User: The target is small ribosomal subunit protein bS6 from Ignavibacteria, possibly one domain of it: MRRNNYESGVIINATLDDTQIDTIVAKFKELIASNGGDLKNTDLWGRKRLAYIIQKQKVGYYVFFRFEAPSEFILKLERMYKLDENILRFLTLKLDKYALGELEKQTANQALKAEPILETVIAETPEIPETPAAANGDVKEDDK

The starting nanobody is: EVQLVESGGGLVQAGGSLRLSCVASGINYALPFMAWYRQPPGNERDWVATIRPSGTYYADSVKGRFTVSRDNAKNTLYLQMNSLEPEDTATYYCWDPLMGIWGQGTLVTVSS

In silico complex, binder last:
Amino acid sequence: MRRNNYESGVIINATLDDTQIDTIVAKFKELIASNGGDLKNTDLWGRKRLAYIIQKQKVGYYVFFRFEAPSEFILKLERMYKLDENILRFLTLKLDKYALGELEKQTANQALKAEPILETVIAETPEIPETPAAANGDVKEDDK
Amino acid sequence: EVQLVESGGGLVQAGGSLRLSCVASGINYALPFMAWYRQPPGNERDWVATIRPSGTYYADSVKGRFTVSRDNAKNTLYLQMNSLEPEDTATYYCWDPLMGIWGQGTLVTVSS
Repeated sequence: MRRNNYESGVIINATLDDTQIDTIVAKFKELIASNGGDLKNTDLWGRKRLAYIIQKQKVGYYVFFRFEAPSEFILKLERMYKLDENILRFLTLKLDKYALGELEKQTANQALKAEPILETVIAETPEIPETPAAANGDVKEDDK
Repeated sequence: EVQLVESGGGLVQAGGSLRLSCVASGINYALPFMAWYRQPPGNERDWVATIRPSGTYYADSVKGRFTVSRDNAKNTLYLQMNSLEPEDTATYYCWDPLMGIWGQGTLVTVSS
């Protein structure tokens, strides 16, 4: 059973209140944990303007999960995203060893800079979207 | 609708540097997963670099010379290009894979 590090971004229906959104986030955290995943980070970016209207909505709630998990879990995760009517878009990308090493280098380099700049976090991989059109959260980004 | 608009392209001599910008139109738009692609004249678009919440990634041909970064407060993605060579001549595009939108591109020409 091969384990990889992943980063998964989701856009949640922003018409939900914060309690409802927290419940959805907790559901996917539990899904990750109960399927052999090791959740490393949850990053809530909050309500952001969408590039275009999705399901009559102009705003989405952005959440990012970083985790280590068995590679076969990603199909289940993205299937569960597709089945949840409150998930508007998602994208899951694999990390690799070089990306983790670059994170350590960037942390050291950032400590040496005179002014803070955008934080750059490193990951890898072959899953760079070669396809320009991810129309809705259906599909795409199971690297495996 | 949000549009991605690249700028900073131009003519530069080999060994030189340019910084490209990609600005997302509209207030409060996020750039969590963003990529740079380039299209050399007469060729297909090639991946250059990606930035996402966990880090940055580079094509082998640009590692050590190019740096991608972003400023979410300004809705801006950057590509710093150093040690440019004629083979870097291309139209450079930014791309938001989560929403599936492309910028219109900015031309970079590297002369020998």

Where do they meet?

Advisor: On target strands bearing Glu7, Gly9, Trp45, Arg47 to Arg49, Tyr62, Phe64 and Arg89 to Leu93, and on a loop from Leu50 to Ile54. All structures and outcomes here are model predictions, and experiments might show otherwise. Numbering is sequential along each chain, without an antibody scheme. Substituted residues are the binder's, and their contact partners are the target's. Each variant is built on and compared with the incumbent, the best design so far.

User: In CDR1, Asn28 hydrogen-bonds to the Arg47 and Arg49 backbones, and Tyr29 rests on Leu50 and Ala51. CDR3's Met99 lies along Leu50 to Ile54. Is the Asn28Tyr, Tyr29Met, Met99Trp variant predicted to bind better?

Advisor: No, worse. Trp99 reaches Ile11 and Arg89, but the pose shifts and the backbone bonds at all three of binder positions 2, 28 and 99 disappear. Those losses probably outweigh the added packing.

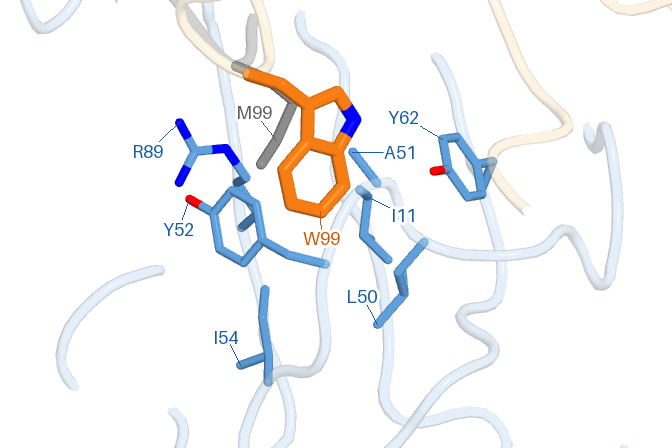
Met99Trp near target Ile11, Tyr52 and Arg89, with the old side chain gray, the new one orange and target residues blue. Dashes in these pictures mark polar contacts in a single prediction; the text follows the consensus of the predictions, so the two can differ.

User: CDR1's Phe33 sits against Glu7, Gly9, Phe64 and Leu91. Is Phe33Tyr a predicted gain or loss?

Advisor: Seemingly a large loss. Tyr33 hydrogen-bonds to the Gly9 backbone, but the binder moves and its Arg52 loses a bond to the Lys94 backbone. The hydroxyl may not fit here without disturbing its surroundings.

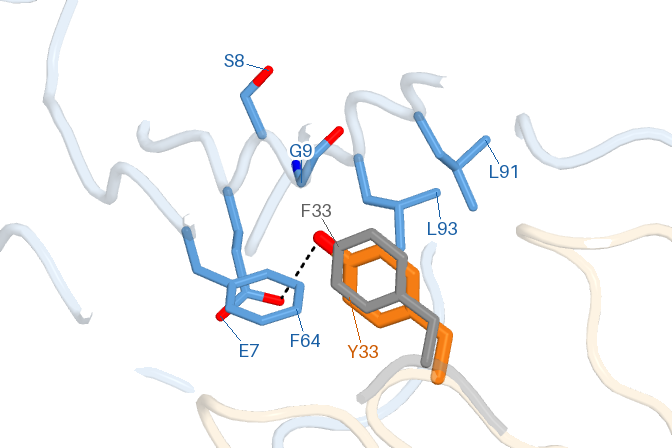
Phe33Tyr near target Glu7, Gly9 and Phe64.

User: Tyr29 contacts Leu50 and Ala51. If the binder carried Tyr29Trp, would predicted binding strengthen?

Advisor: No, it would weaken greatly. Trp29 keeps only Ala51, and binder Ile101 loses that same partner. The larger ring may fit poorly beside this loop.

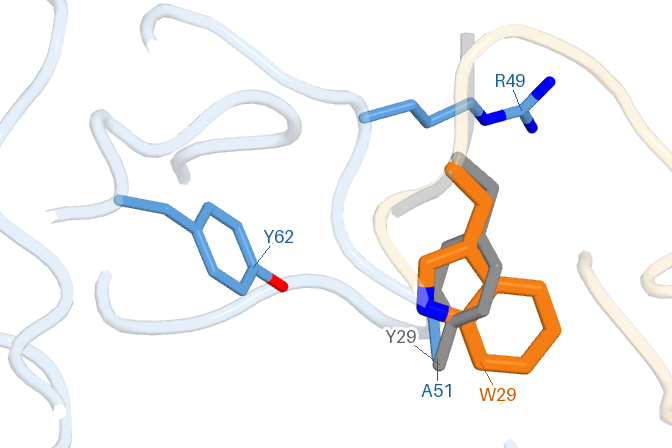
Tyr29Trp near target Arg49 and Ala51.

User: Besides Tyr29 on that loop, CDR3's Pro97 touches Leu91, and Leu98 nestles among Ile11, Tyr62, Arg89, Phe90 and Leu91. How do Tyr29Glu, Pro97Ser and Leu98Arg together affect the computed favourability of binding?

Advisor: It drops sharply, and no reliable pose emerges. Two charges replace side chains on largely nonpolar surfaces, a plausible cost, though no substitution is isolated.

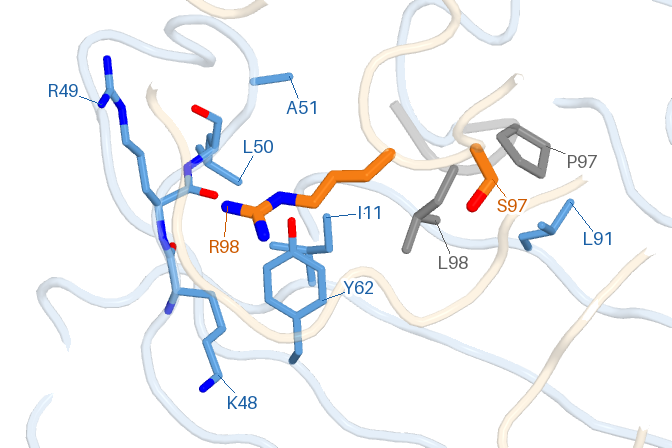
Leu98Arg and Pro97Ser laid onto the earlier pose, near target Ile11, Tyr62 and Leu91.

User: Phe33 covers Gly9 and Phe64. In CDR2, Ser54 hydrogen-bonds to Glu7, while Gly55 has no lasting partner. Do Phe33Val, Ser54Lys and Gly55Lys leave predicted binding unchanged?

Advisor: No, it falls steeply, with no dependable placement. Valine offers less surface than the ring, and lysine probably cannot reproduce serine's short-range bonding, despite Glu7's opposite charge.

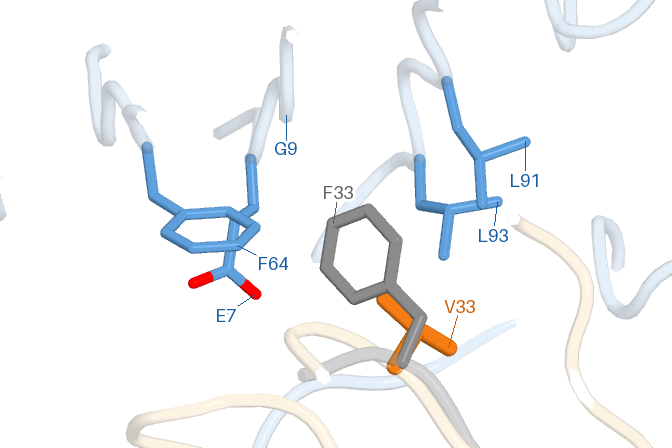
Phe33Val laid onto the earlier pose, near target Gly9, Phe64 and Leu91.

User: Asn28 bonds to the target backbone, Phe33 lies on the strands, and CDR2's Tyr57 grazes Leu95. Tighter or looser predicted binding after Asn28Gln, Phe33His and Tyr57Phe?

Advisor: Looser. In a shifted pose, His33 trades the old packing for Leu93 and a hydrogen bond to Glu104, Phe57 meets Leu100, and Gln28 holds nothing steadily. The new contacts apparently do not replace the old.

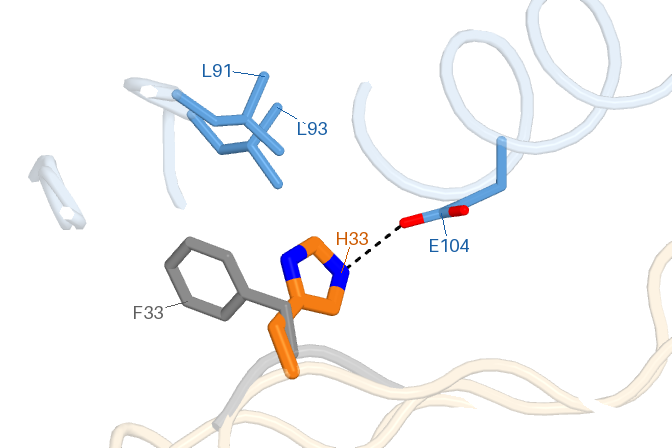
Phe33His near target Leu91, Leu93 and Glu104.

User: Asn28 and Tyr29 hold the stretch from Arg47 to Ala51, while CDR2's Thr50 has no steady partner. Is the Asn28Glu, Tyr29Leu, Thr50Ser variant predicted to be better?

Advisor: No, worse. Leu29 touches Arg49 and Ala51, and Ser50 bonds to Glu104, but Glu28 finds no stable contact despite the basic residues there. Geometry may matter more than charge at that position.

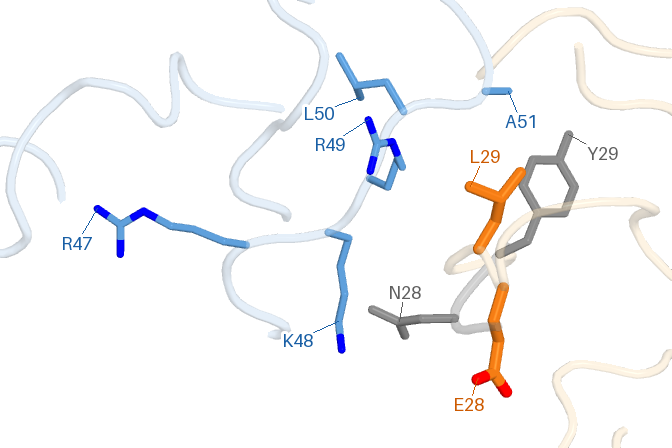
Tyr29Leu and Asn28Glu beside target Arg47 to Ala51.

User: In CDR1, Gly26 brushes Arg49, Pro32 presses on Trp45, Tyr62 and Phe64, and Phe33 covers Gly9. Do Gly26Gln, Pro32Gly and Phe33Tyr amount to a predicted gain or loss?

Advisor: Seemingly a gain, and this variant becomes the incumbent. Gln26 lies against Arg49, Gly32 gives up most of proline's packing, and Tyr33 bonds to the Glu7 and Gly9 backbones. Since Phe33Tyr alone fares badly, context matters. Glycine may let the tyrosine settle, although Gln26 could also contribute.

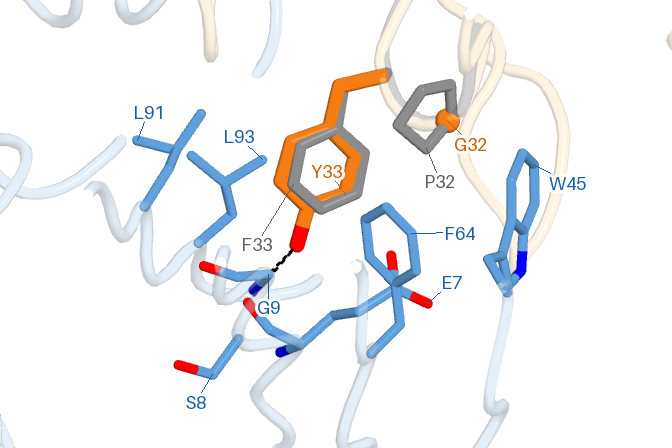
Phe33Tyr and Pro32Gly near target Glu7, Gly9, Trp45 and Phe64.

User: Tyr57 now contacts Lys97 and Leu100, CDR3's Trp95 skims Glu104 and Thr107, and Met99 spans Leu50 to Ile54. Would Tyr57Phe, Trp95Tyr and Met99Asn strengthen predicted binding?

Advisor: No, it would weaken greatly. Asn99 bonds to Tyr62 and the Ala51 backbone but abandons Leu50, Tyr52 and Ile54. Phe57 and Tyr95 contribute little contact. Lost hydrophobic cover is a likely part of the cost.

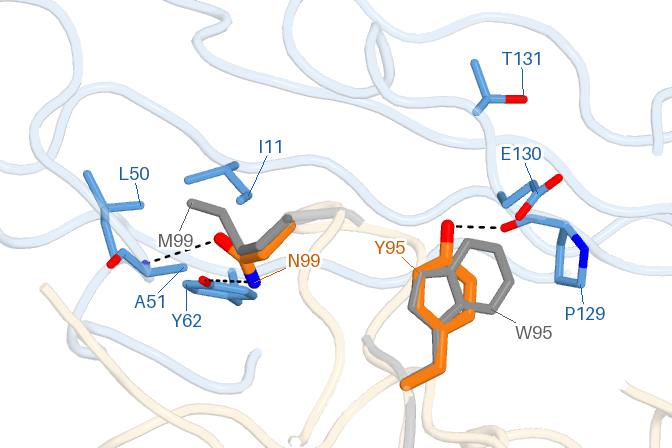
Met99Asn and Trp95Tyr, with target Leu50, Ala51, Tyr62 and Glu130.

User: Tyr29 now rests only on Ala51. How does Tyr29Asp affect the computed favourability of binding?

Advisor: It goes far down, leaving no trustworthy pose. A short, charged side chain probably suits this nonpolar spot poorly.

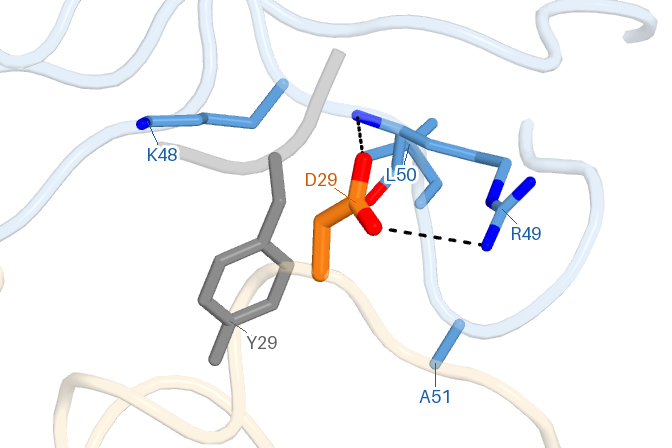
Tyr29Asp beside target Lys48 to Ala51.

User: Gly32 lightly touches Trp45 and Phe64, Ser54 bonds to Glu7, and Leu98 sits among Ile11, Tyr62 and Leu91. Do Gly32Lys, Ser54Thr and Leu98His leave predicted binding unchanged?

Advisor: No, it drops heavily, and the placement becomes uncertain. Lysine may crowd the target's aromatic rings, and histidine brings polarity to a greasy patch, but their effects cannot be separated from threonine's.

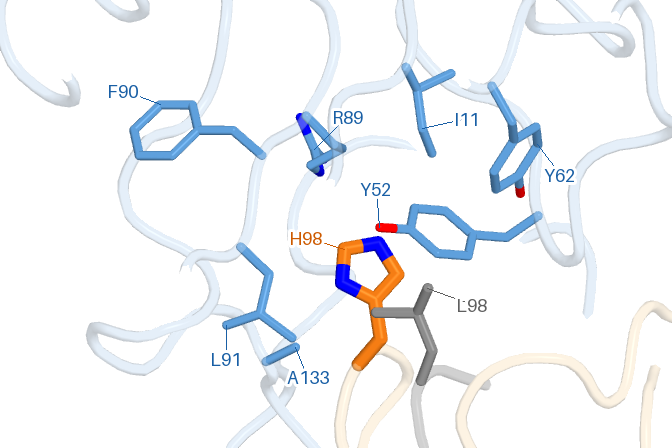
Gly32Lys, Ser54Thr and Leu98His, shown at position 98 near target Ile11, Tyr62 and Leu91.

User: With Tyr29 against Ala51, is predicted binding tighter or looser after Tyr29Phe?

Advisor: Much looser, with no convincing pose. Only the hydroxyl is removed, and it shows no hydrogen bond to the target, so the contacts do not explain this. An aromatic ring alone seems insufficient.

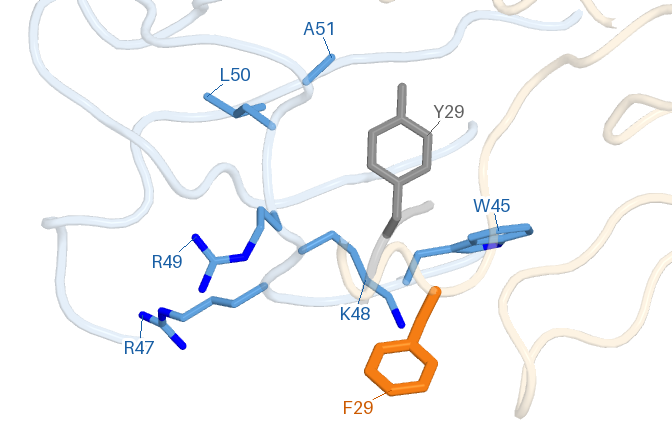
Tyr29Phe laid onto the earlier pose, near target Arg49, Leu50 and Ala51.

User: Pro97 leans on Leu91. Is the Pro97Leu variant predicted to be the better binder?

Advisor: No, comparable, so the incumbent stays. Leu97 only grazes Leu91, Glu104 and Thr107. Binder Trp47 gains Glu104 while Asn28 loses its bond to Arg47, changes that may offset each other.

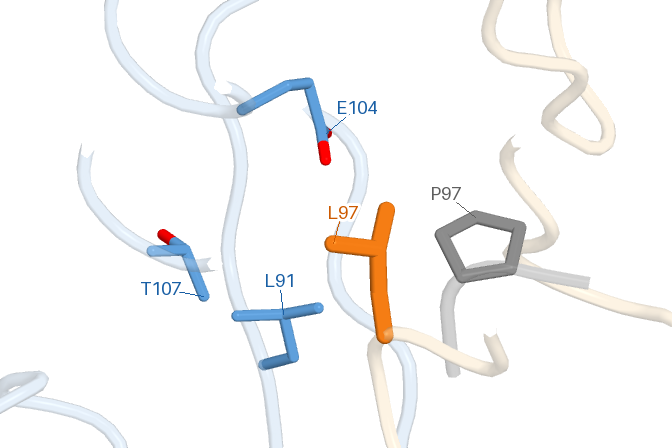
Pro97Leu near target Leu91, Glu104 and Thr107.

User: Asn28 touches Lys48 and bonds to the Arg47 and Arg49 backbones. Is Asn28His a predicted gain or loss?

Advisor: Seemingly a large loss. His28 keeps no steady contact, and binder Tyr33 loses Glu7 as the pose moves. Every replacement tried for Asn28 forfeits its bonds, suggesting that the short amide positions CDR1.

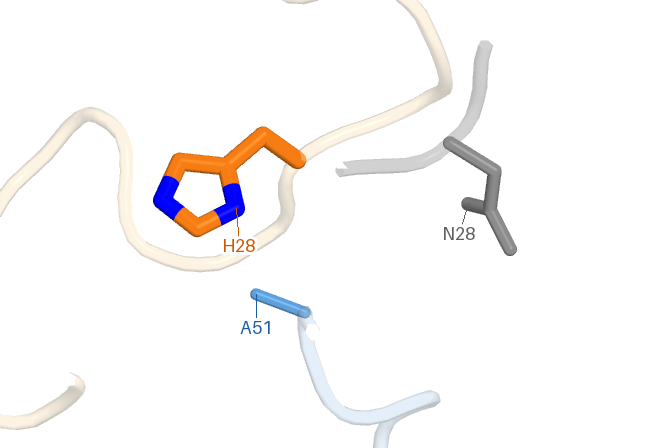
Asn28His with target Ala51.

User: Given Pro97's contact with Leu91, would Pro97Ala strengthen predicted binding?

Advisor: No, it would stay about the same, and proline is retained. Ala97 just brushes Leu91 and Ala135 to Gly137. With leucine also tolerated, proline's packing appears dispensable.

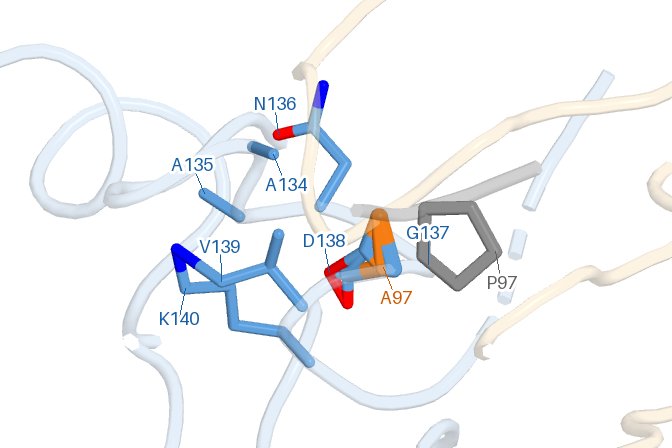
Pro97Ala near target Ala135, Asn136 and Gly137.

User: Tyr29 touches Ala51, and CDR3's Ile101 touches Ala51 and Tyr52. CDR2's Arg52 forms a salt bridge with Glu7 and lies against Leu93 and Leu100. How do Tyr29Ser, Arg52Gln and Ile101Leu affect the computed favourability of binding?

Advisor: It goes down markedly. Gln52 hydrogen-bonds to Glu7, while Ser29 and Leu101 hardly reach the target. Losing Tyr29 is a plausible cause, given the single substitutions there, but the others may share the cost.

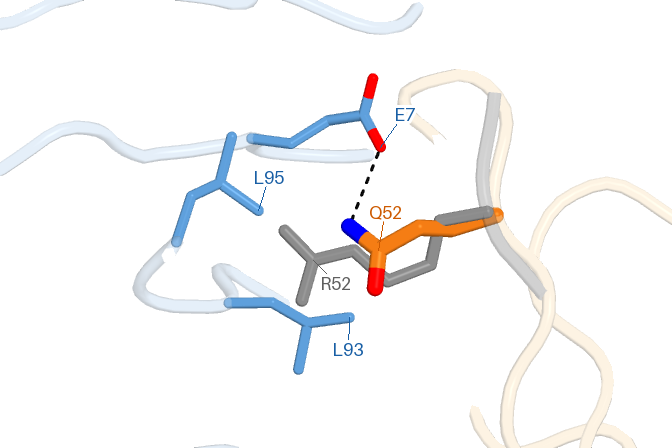
Arg52Gln near target Glu7, Leu93 and Leu95.

User: Arg52 pairs with Glu7 and contacts Leu93 and Leu100. Does Arg52Thr alone leave predicted binding unchanged?

Advisor: No, it goes up, giving a new incumbent. Thr52 hydrogen-bonds to Glu7, while the salt bridge and leucine contacts vanish, as does binder Thr50's bond to Glu104. The contacts do not readily explain the gain, though a compact side chain may let the binder seat better.

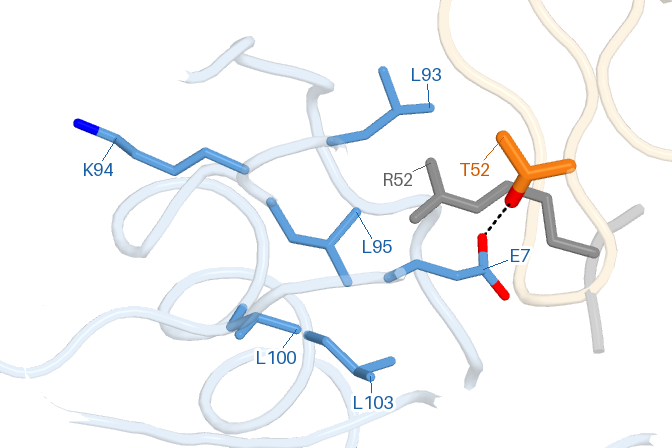
Arg52Thr near target Glu7, Leu93 and Leu100.

User: Which design is best overall?

Advisor: The one carrying Gly26Gln, Pro32Gly, Phe33Tyr and Arg52Thr, predicted to bind far better than the start, with a confidently modelled interface: EVQLVESGGGLVQAGGSLRLSCVASQINYALGYMAWYRQPPGNERDWVATITPSGTYYADSVKGRFTVSRDNAKNTLYLQMNSLEPEDTATYYCWDPLMGIWGQGTLVTVSS

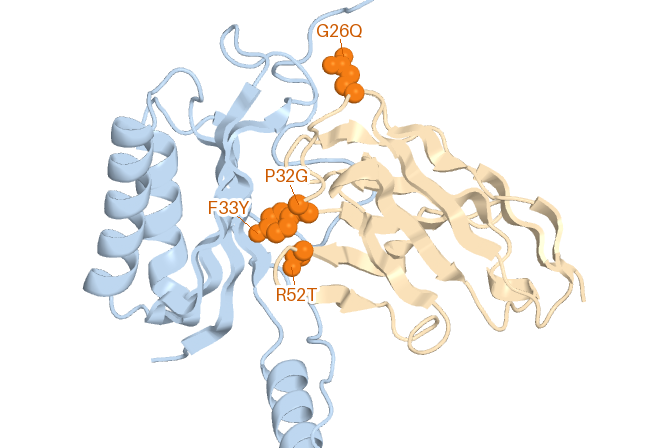
The final complex, with the target pale blue, the binder pale orange and side chains that differ from the start as orange spheres.

User: What does this target want from a binder?

Advisor: The predictions favor hydrogen bonds to the target's backbone, flanked by nonpolar packing. Along target Arg47 to Ala51, they favor binder Asn28 and Tyr29, where even phenylalanine fares badly. On the strands, binder Tyr33 bonds to the Glu7, Gly9 and Leu91 backbones, but is favored only in company with Gly32 and Gln26. Target Glu7 is well served by small hydroxyl side chains, binder Thr52 and Ser54, and needs no salt bridge.

Binder Leu98 covers the patch around target Ile11, Tyr62 and Leu91, while Met99 and Ile101 cover the loop around target Ala51 and Tyr52. Keeping these aliphatic looks prudent, although they change only in combined variants. Position 97 tolerates alanine or leucine without benefit.

The predictions argue against larger side chains at binder position 28, replacing Tyr29, placing charges on the nonpolar patches, and trading established packing for new polar contacts.